The target was tRNA(adenine(34)) deaminase from Alphaproteobacteria.

Target sequence: MKDHPDQPTAAETAVMNDLIDRARAEADTGGKAGIAAAVMRGDILLARGMNEVHLDHDPTRHAEIVALSAATRALKDPSLDGCTLLTTLQPCEMCLAAMRFAGIARVIYAAGRPDVPTDKYFAFPGLNIPDFREADHKDFTAIGGLCDHRILDIYAAKDD

Starting nanobody, numbered sequentially along the chain: QVQLQESGGGLVQPGGSLRLSCAASGGTIGSYAMSWVRQAPGEGREWVSSISWDGSYTFYADSVKGRFTIARDNVKNTLYLLMDSLKSDDTAVYYCAKQDRTETILLLPHWGQGTQVTVSS

Computed backbone of the complex, before any changes:
């Protein structure tokens, strides 16, 4: 039996809507990518993260990485088995690998790769979630499109 | 507003047991996930355990798994933490918290006052 439902829960939806609010506020005021992520276990929100690339001058500080790091610190455990990653934009290749190292088998996102400029947000445009599933002996759940109508506009534009 | 009051702490020998209680008043906890966190002197807060609103799912920090049991009684509006095989590393003030759906477990705004657990020989 799977440990996680195939559909987003009410708690996960509430967290996603909050992440979208935070991402939009950051994009409106911060001048950087408005991407937010969270790590949950069941209905418990363990940690959130915002993109910190420009804050820390570190190209790896995507919202997902920030959230994963904060969650492992909150639990004092490098493993996030049984947790779900939520993010406002489909995780890139780096973040998908980071999830796997942490043991996360379930990711929920709002804006998906087909609806955004792929070259802007993904380092390897030829790779996608199905490629990672095919390469992995362990299946994982990816659910896109949750509340995406609320945020697609801030990701859809190419660099103008 | 929900008020939370922890009790049941005390001084105990290594290997001993305690049962912590978290009584809620001023509102029900029955529609919320609930958590125990702890804070040792000079350290940040550490998540210990959480339980879903209906008690159907429980989660434990690896450091306490197999030794601690979280439980709730929604009729009595009370949360419990049953602690067995206590170790010196378990010495801390223990707090219960009501999950705000959009606030992180270590930053929840509605904590009880805490109850001290001291494990020493």

Every structure and every effect on binding described here was predicted by computer, and none was measured.

## Round 1: W53S

W53S, in the binder's CDR2, was likely an improvement on the starting design. The start could not be placed reliably on the target, so the tryptophan had no contacts to compare. With serine, a defined complex appeared, in which S53 hydrogen-bonded to target D43, partly through backbone atoms.

A small polar residue plausibly suited this acidic loop better than a bulky indole did. The variant became the incumbent, the best design so far and the base for further edits.

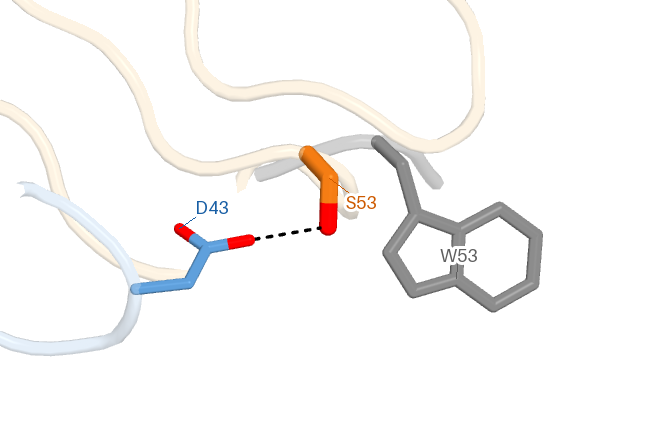
W53S beside target D43, with the old side chain in gray, the new one in orange and the target residue in blue. The close-ups each come from a single predicted structure, whose polar contacts are dashed; the description keeps to bonds found in a majority of the models.

## Round 2: S56R

With S56R, also in CDR2, the modelled complex seemed much more tightly bound. Neither serine nor arginine kept a steady contact with the target. The differences appeared elsewhere, as binder A33 came to rest against target D43 and binder T104 against target R48.

Arginine may have helped indirectly, through longer-range electrostatics or the shape of the loop, but its own contacts did not explain the gain. S56R was carried forward with W53S.

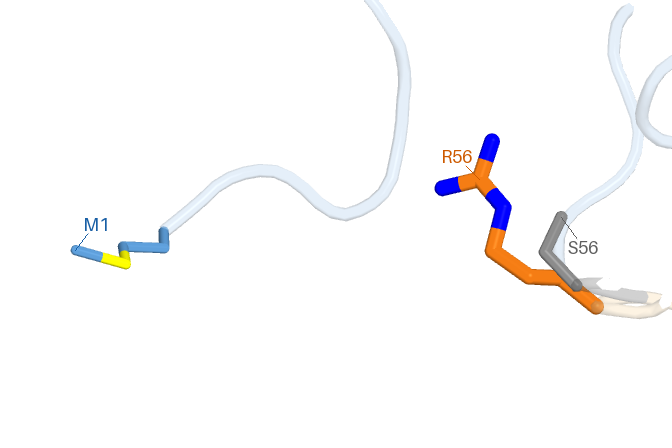
S56R, shown with target M1.

## Round 3: Q99L

As long as Q99L was included, the binder was predicted to outbind the incumbent. In CDR3, Q99 had hydrogen-bonded to the backbone of target L45, whereas leucine found no lasting partner on the target. Binder S50 also lost touch with target I44, and binder T104 with target L46.

These losses did not account for the improvement. One possibility is that the glutamine's hydrogen bond had not repaid the cost of removing its amide from water. Q99L joined the incumbent.

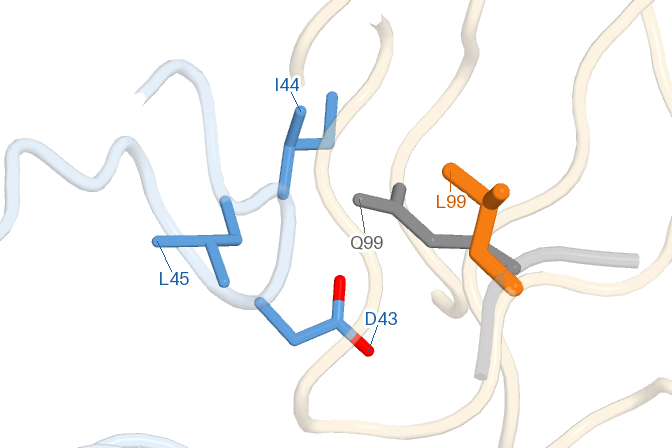
Q99L, shown with target D43, I44 and L45.

## Round 4: Y57Q

As I read the prediction, Y57Q was a large loss for binding. The CDR2 tyrosine had lain against target R41 and G42, and with glutamine the nanobody no longer had a well-defined position on the target.

An aromatic ring offers a broad, rigid face to an arginine side chain and to the exposed backbone of a glycine. A flexible amide probably could not supply that surface. The incumbent kept Y57.

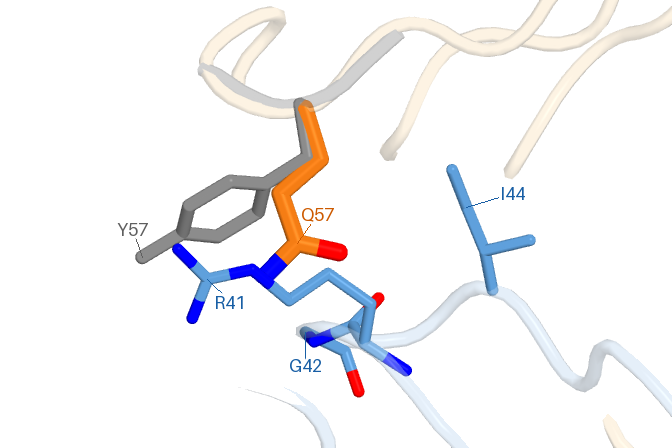
Y57Q laid onto the incumbent's pose, with target R41, G42 and I44.

## Round 5: S52L

If S52L were made, the prediction suggested, binding would be severely compromised. S52, in CDR2, had sat against target I44, and the leucine variant yielded no trustworthy complex.

Leucine next to isoleucine can look like an attractive hydrophobic match, but such a match needs room. Serine was already touching the target, so a larger side chain may have pushed the surfaces apart. The edit was dropped.

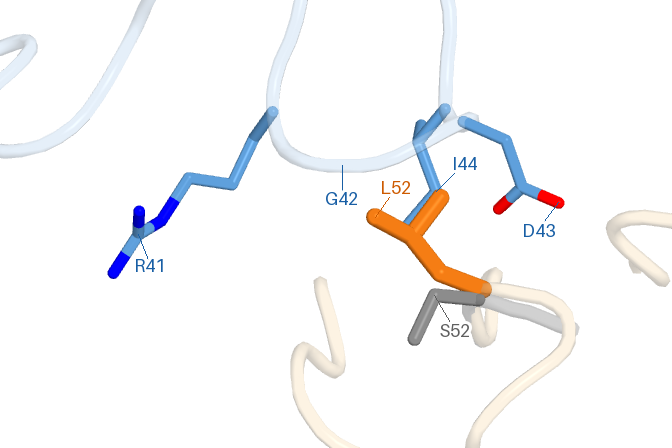
S52L overlaid on the incumbent's pose, with target R41, G42, D43 and I44.

## Round 6: Y57A

Y57A was likely a major setback. Cutting this CDR2 side chain back to a methyl group removed the ring that had covered target R41 and G42, and no dependable binding arrangement remained.

Alanine is too small to be a likely source of crowding. Together with Y57Q, this pointed to the missing tyrosine surface as the problem, and Y57 stayed.

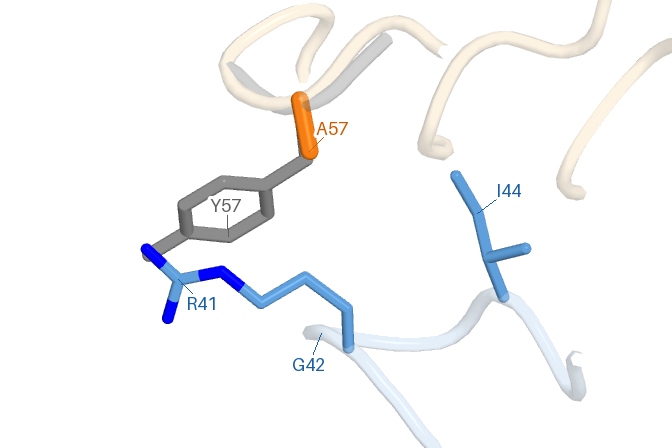
Y57A placed on the incumbent's pose, with target R41, G42 and I44.

## Round 7: L107N

With L107N, in CDR3, the predicted complex seemed more tightly bound. Neither the leucine nor the asparagine touched the target consistently, so the contacts offered no explanation.

A polar residue may have been more comfortable at a position the target did not cover, or may have favored a useful loop conformation. The edit was kept, giving an incumbent with W53S/S56R/Q99L/L107N.

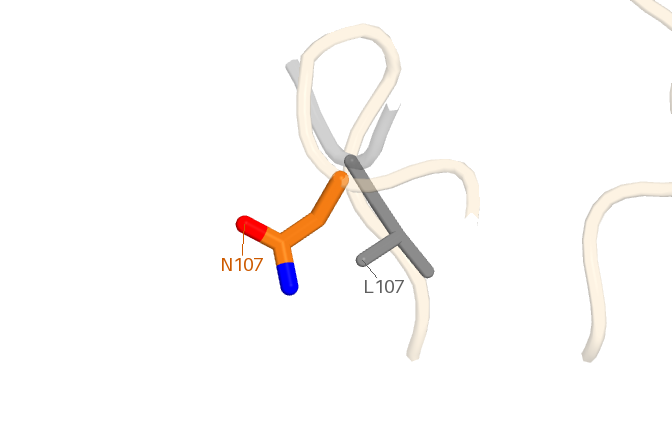
L107N, with no target residue near enough to be drawn.

## Round 8: I105V

As long as it carried I105V, the binder was expected to fall far short of the incumbent. I105, in CDR3, had made a main-chain hydrogen bond with the backbone of target L45 and leaned on target L46. Valine preserved both interactions.

The unchanged contacts left so large a drop unexplained. Valine is one carbon smaller and perhaps filled the hydrophobic space less completely, since touching the same neighbors does not guarantee an equally good fit. I105 was retained.

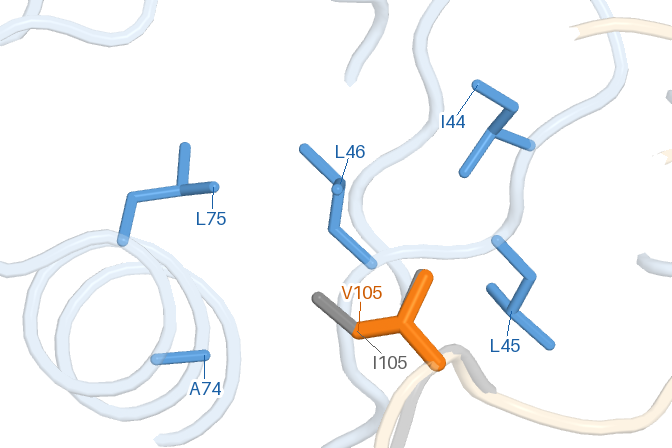
I105V, shown with target I44, L45, L46, A74 and L75.

## Round 9: Y57D

Were Y57D adopted, predicted binding would be badly compromised. Where the CDR2 tyrosine had rested on target R41 and G42, aspartate left the binder's placement uncertain.

A salt bridge to target R41 might have seemed possible, but it would require the right reach and direction. The short carboxylate apparently could not make up for the missing ring, and the incumbent was unchanged.

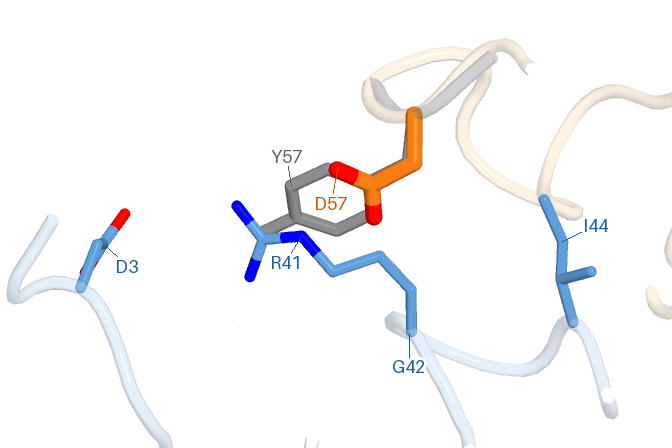
Y57D superimposed on the incumbent's pose, with target D3, R41, G42 and I44.

## Round 10: T104R

T104R was likely a severe setback. The CDR3 threonine had nestled against L45, A47 and R48 on a target strand, and with arginine no convincing complex was predicted.

The much longer side chain probably did not fit this close-set site. Bringing a positive charge near target R48 may have added to the cost. The edit was set aside.

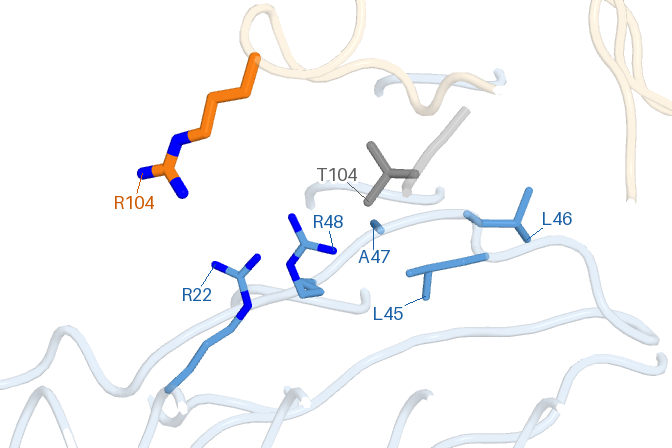
T104R laid onto the incumbent's pose, with target R22, L45, L46, A47 and R48.

## Round 11: R101D

With R101D, the computed complex seemed far more loosely bound. R101, in CDR3, had lain against A11 and A14 on a target helix, while the aspartate variant had no settled position on the target.

The edit both shortened the side chain and reversed its charge near target D43. Lost reach and electrostatic repulsion were each plausible causes, and this round could not separate them. R101 remained.

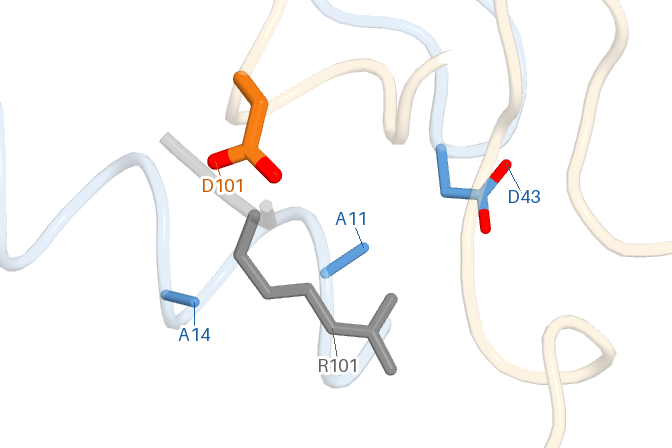
R101D overlaid on the incumbent's pose, with target A11, A14 and D43.

## Round 12: I105E

With I105E included, the binder was predicted to underperform the incumbent by a wide margin. Isoleucine had joined CDR3 to the backbone of target L45 while touching target L46. The glutamate variant could not be positioned with any confidence.

Glutamate has the same backbone groups to offer, so the side chain was the likely cause. A carboxylate is costly to bury beside a leucine and lacks isoleucine's compact, nonpolar shape. The edit was not kept.

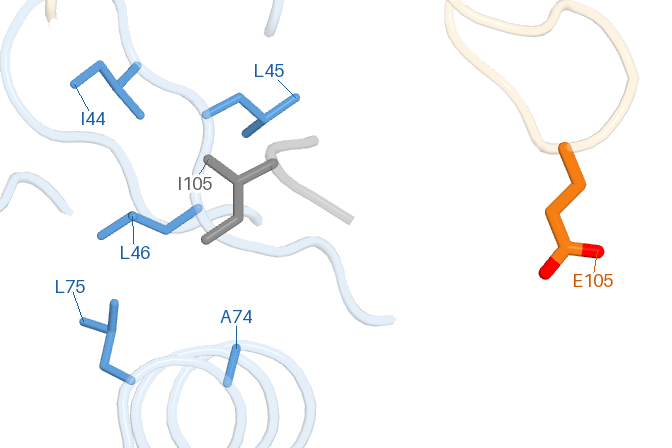
I105E placed on the incumbent's pose, with target I44, L45, L46, A74 and L75.

## Round 13: A33H

The way I saw it, A33H was a heavy loss for predicted binding. The methyl group of A33, in CDR1, had fitted against target D43 and I44, and histidine left no reliable picture of the complex.

As at binder position 52, a small residue seemed to allow a close approach to this stretch of the target. An imidazole ring probably needed more room than was available, and the alanine stayed.

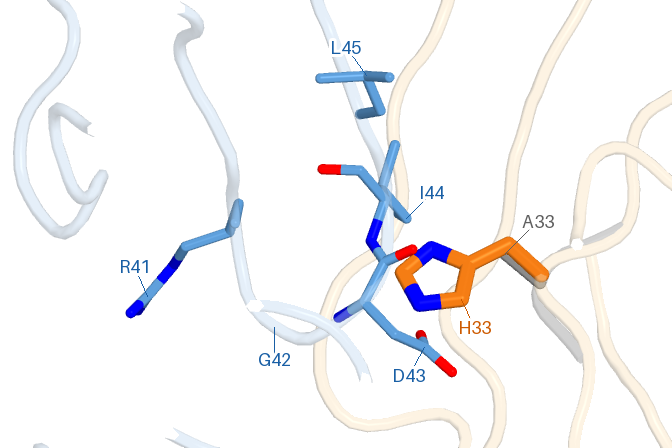
A33H superimposed on the incumbent's pose, with target R41 through L45.

## Round 14: R101L

If R101L were made, modelled binding would be greatly weakened. Arginine had contacted target A11 and A14, whereas leucine met target A11, V15 and D43. Binder Y57 gained a contact with target D3, and binder T104 traded target R48 for L46.

The new contacts did not compensate for replacing the arginine. Since both leucine and aspartate fared poorly, this CDR3 position probably benefited from arginine's length, its positive charge near target D43, or both. The incumbent stood.

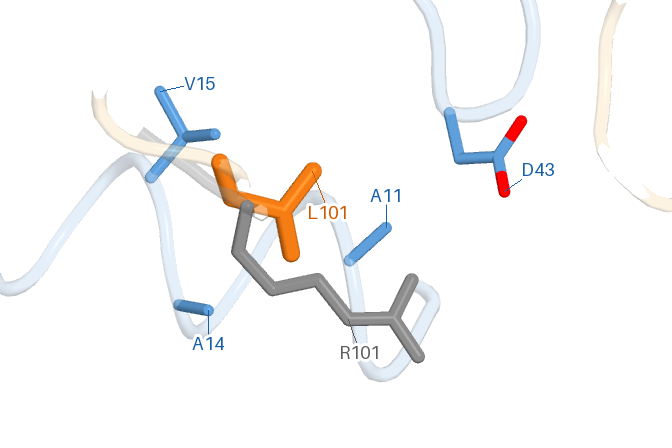
R101L, shown with target A11, A14, V15 and D43.

## Round 15: Y57F

Y57F was likely a wash. Phenylalanine lay against target R41 and G42 just as tyrosine had.

This edit removed only the hydroxyl, which appeared dispensable. Set beside the glutamine, alanine and aspartate variants, it suggested that the aromatic ring was what mattered at this CDR2 position. With no clear gain, the incumbent kept its tyrosine.

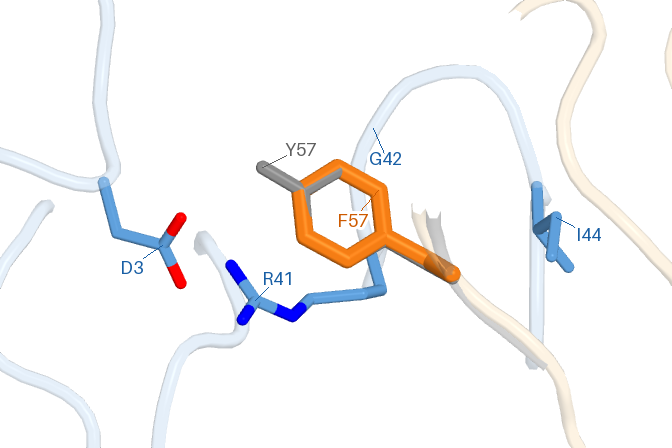
Y57F, shown with target D3, R41, G42 and I44.

## Round 16: S52I

With S52I, the complex seemed much more loosely bound in the prediction. The serine's contact with target I44 gave way to a binder with no clear docking position.

Isoleucine branches closer to the backbone than leucine does, yet the two fared alike. That suggested a limit on size at this spot in CDR2, although both edits also removed the serine hydroxyl. S52 was retained.

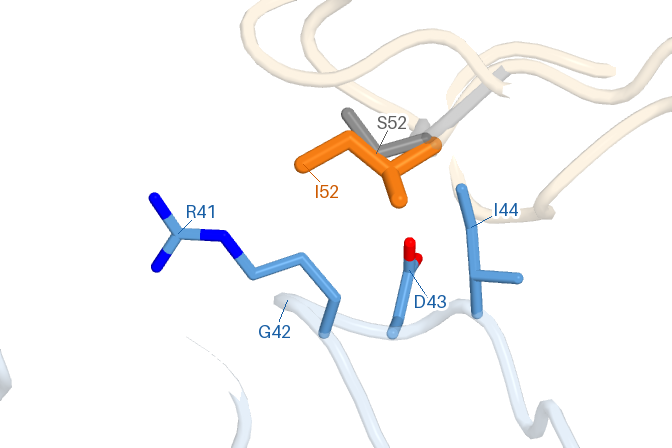
S52I laid onto the incumbent's pose, with target R41, G42, D43 and I44.

## Round 17: I105L

As long as I105L was present, the binder was expected to trail far behind the incumbent. Leucine kept the backbone hydrogen bond with target L45 and the contact with target L46, and also reached target I44. Elsewhere, binder T104 gained target L46, but binder A33 lost target D43 and I44, and the binder's framework residue W47 lost target L75.

Leucine and isoleucine are the same size, so moving the branch may have shifted how the whole nanobody sat. Along with valine and glutamate, this implied a need for isoleucine's particular shape. The edit was discarded.

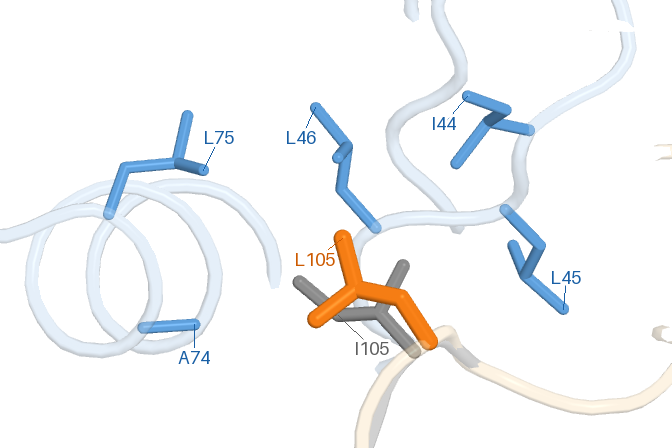
I105L, shown with target I44, L45, L46, A74 and L75.

## Round 18: T104I

In my reading, T104I was a large loss for computed binding. Threonine had fitted against target L45, A47 and R48, but the isoleucine variant produced no credible bound arrangement.

Isoleucine keeps threonine's branching while replacing its hydroxyl with a larger, nonpolar group. Taken with T104R, this suggested that the CDR3 site needed a small side chain, possibly one with a hydroxyl. T104 stayed.

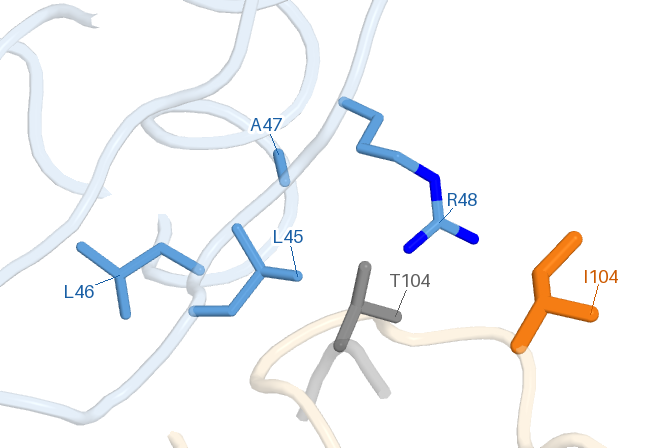
T104I overlaid on the incumbent's pose, with target L45, L46, A47 and R48.

## The resulting design

The best design overall carried W53S/S56R/Q99L/L107N. It was predicted to bind far better than the start, with a confidently modelled interface.

Final sequence: QVQLQESGGGLVQPGGSLRLSCAASGGTIGSYAMSWVRQAPGEGREWVSSISSDGRYTFYADSVKGRFTIARDNVKNTLYLLMDSLKSDDTAVYYCAKLDRTETILNLPHWGQGTQVTVSS

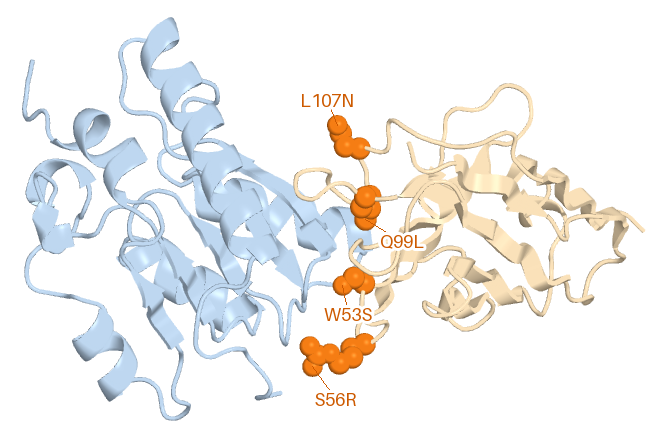
The whole final complex, with the target in pale blue, the binder in pale orange and the side chains of W53S/S56R/Q99L/L107N as orange spheres.

## What this target wants from a binder

The predictions favored a close fit along target R41 to R48. On the binder, that meant small residues at 33 and 52 against target I44, a small hydrogen-bonding residue at 53 for target D43, and tyrosine or phenylalanine at 57 over target R41 and G42. In CDR3, they favored arginine at 101 against the target helix, compact threonine at 104, and isoleucine at 105, where the two backbones paired. Binder R56, L99 and N107 were also preferred, despite making no steady target contact.

Other binder contacts went untested. F59 lay against target R41, I44, L46 and L75, and T102 met target D18 and R48. Binder L106, W47 and D62 touched target A74, L75 and K76, respectively.

The predictions argued against adding bulk at binder positions 33, 52 or 104, removing the ring at 57, or giving up the long, positive side chain at 101. At 105, they disfavored even the conservative changes to valine and leucine.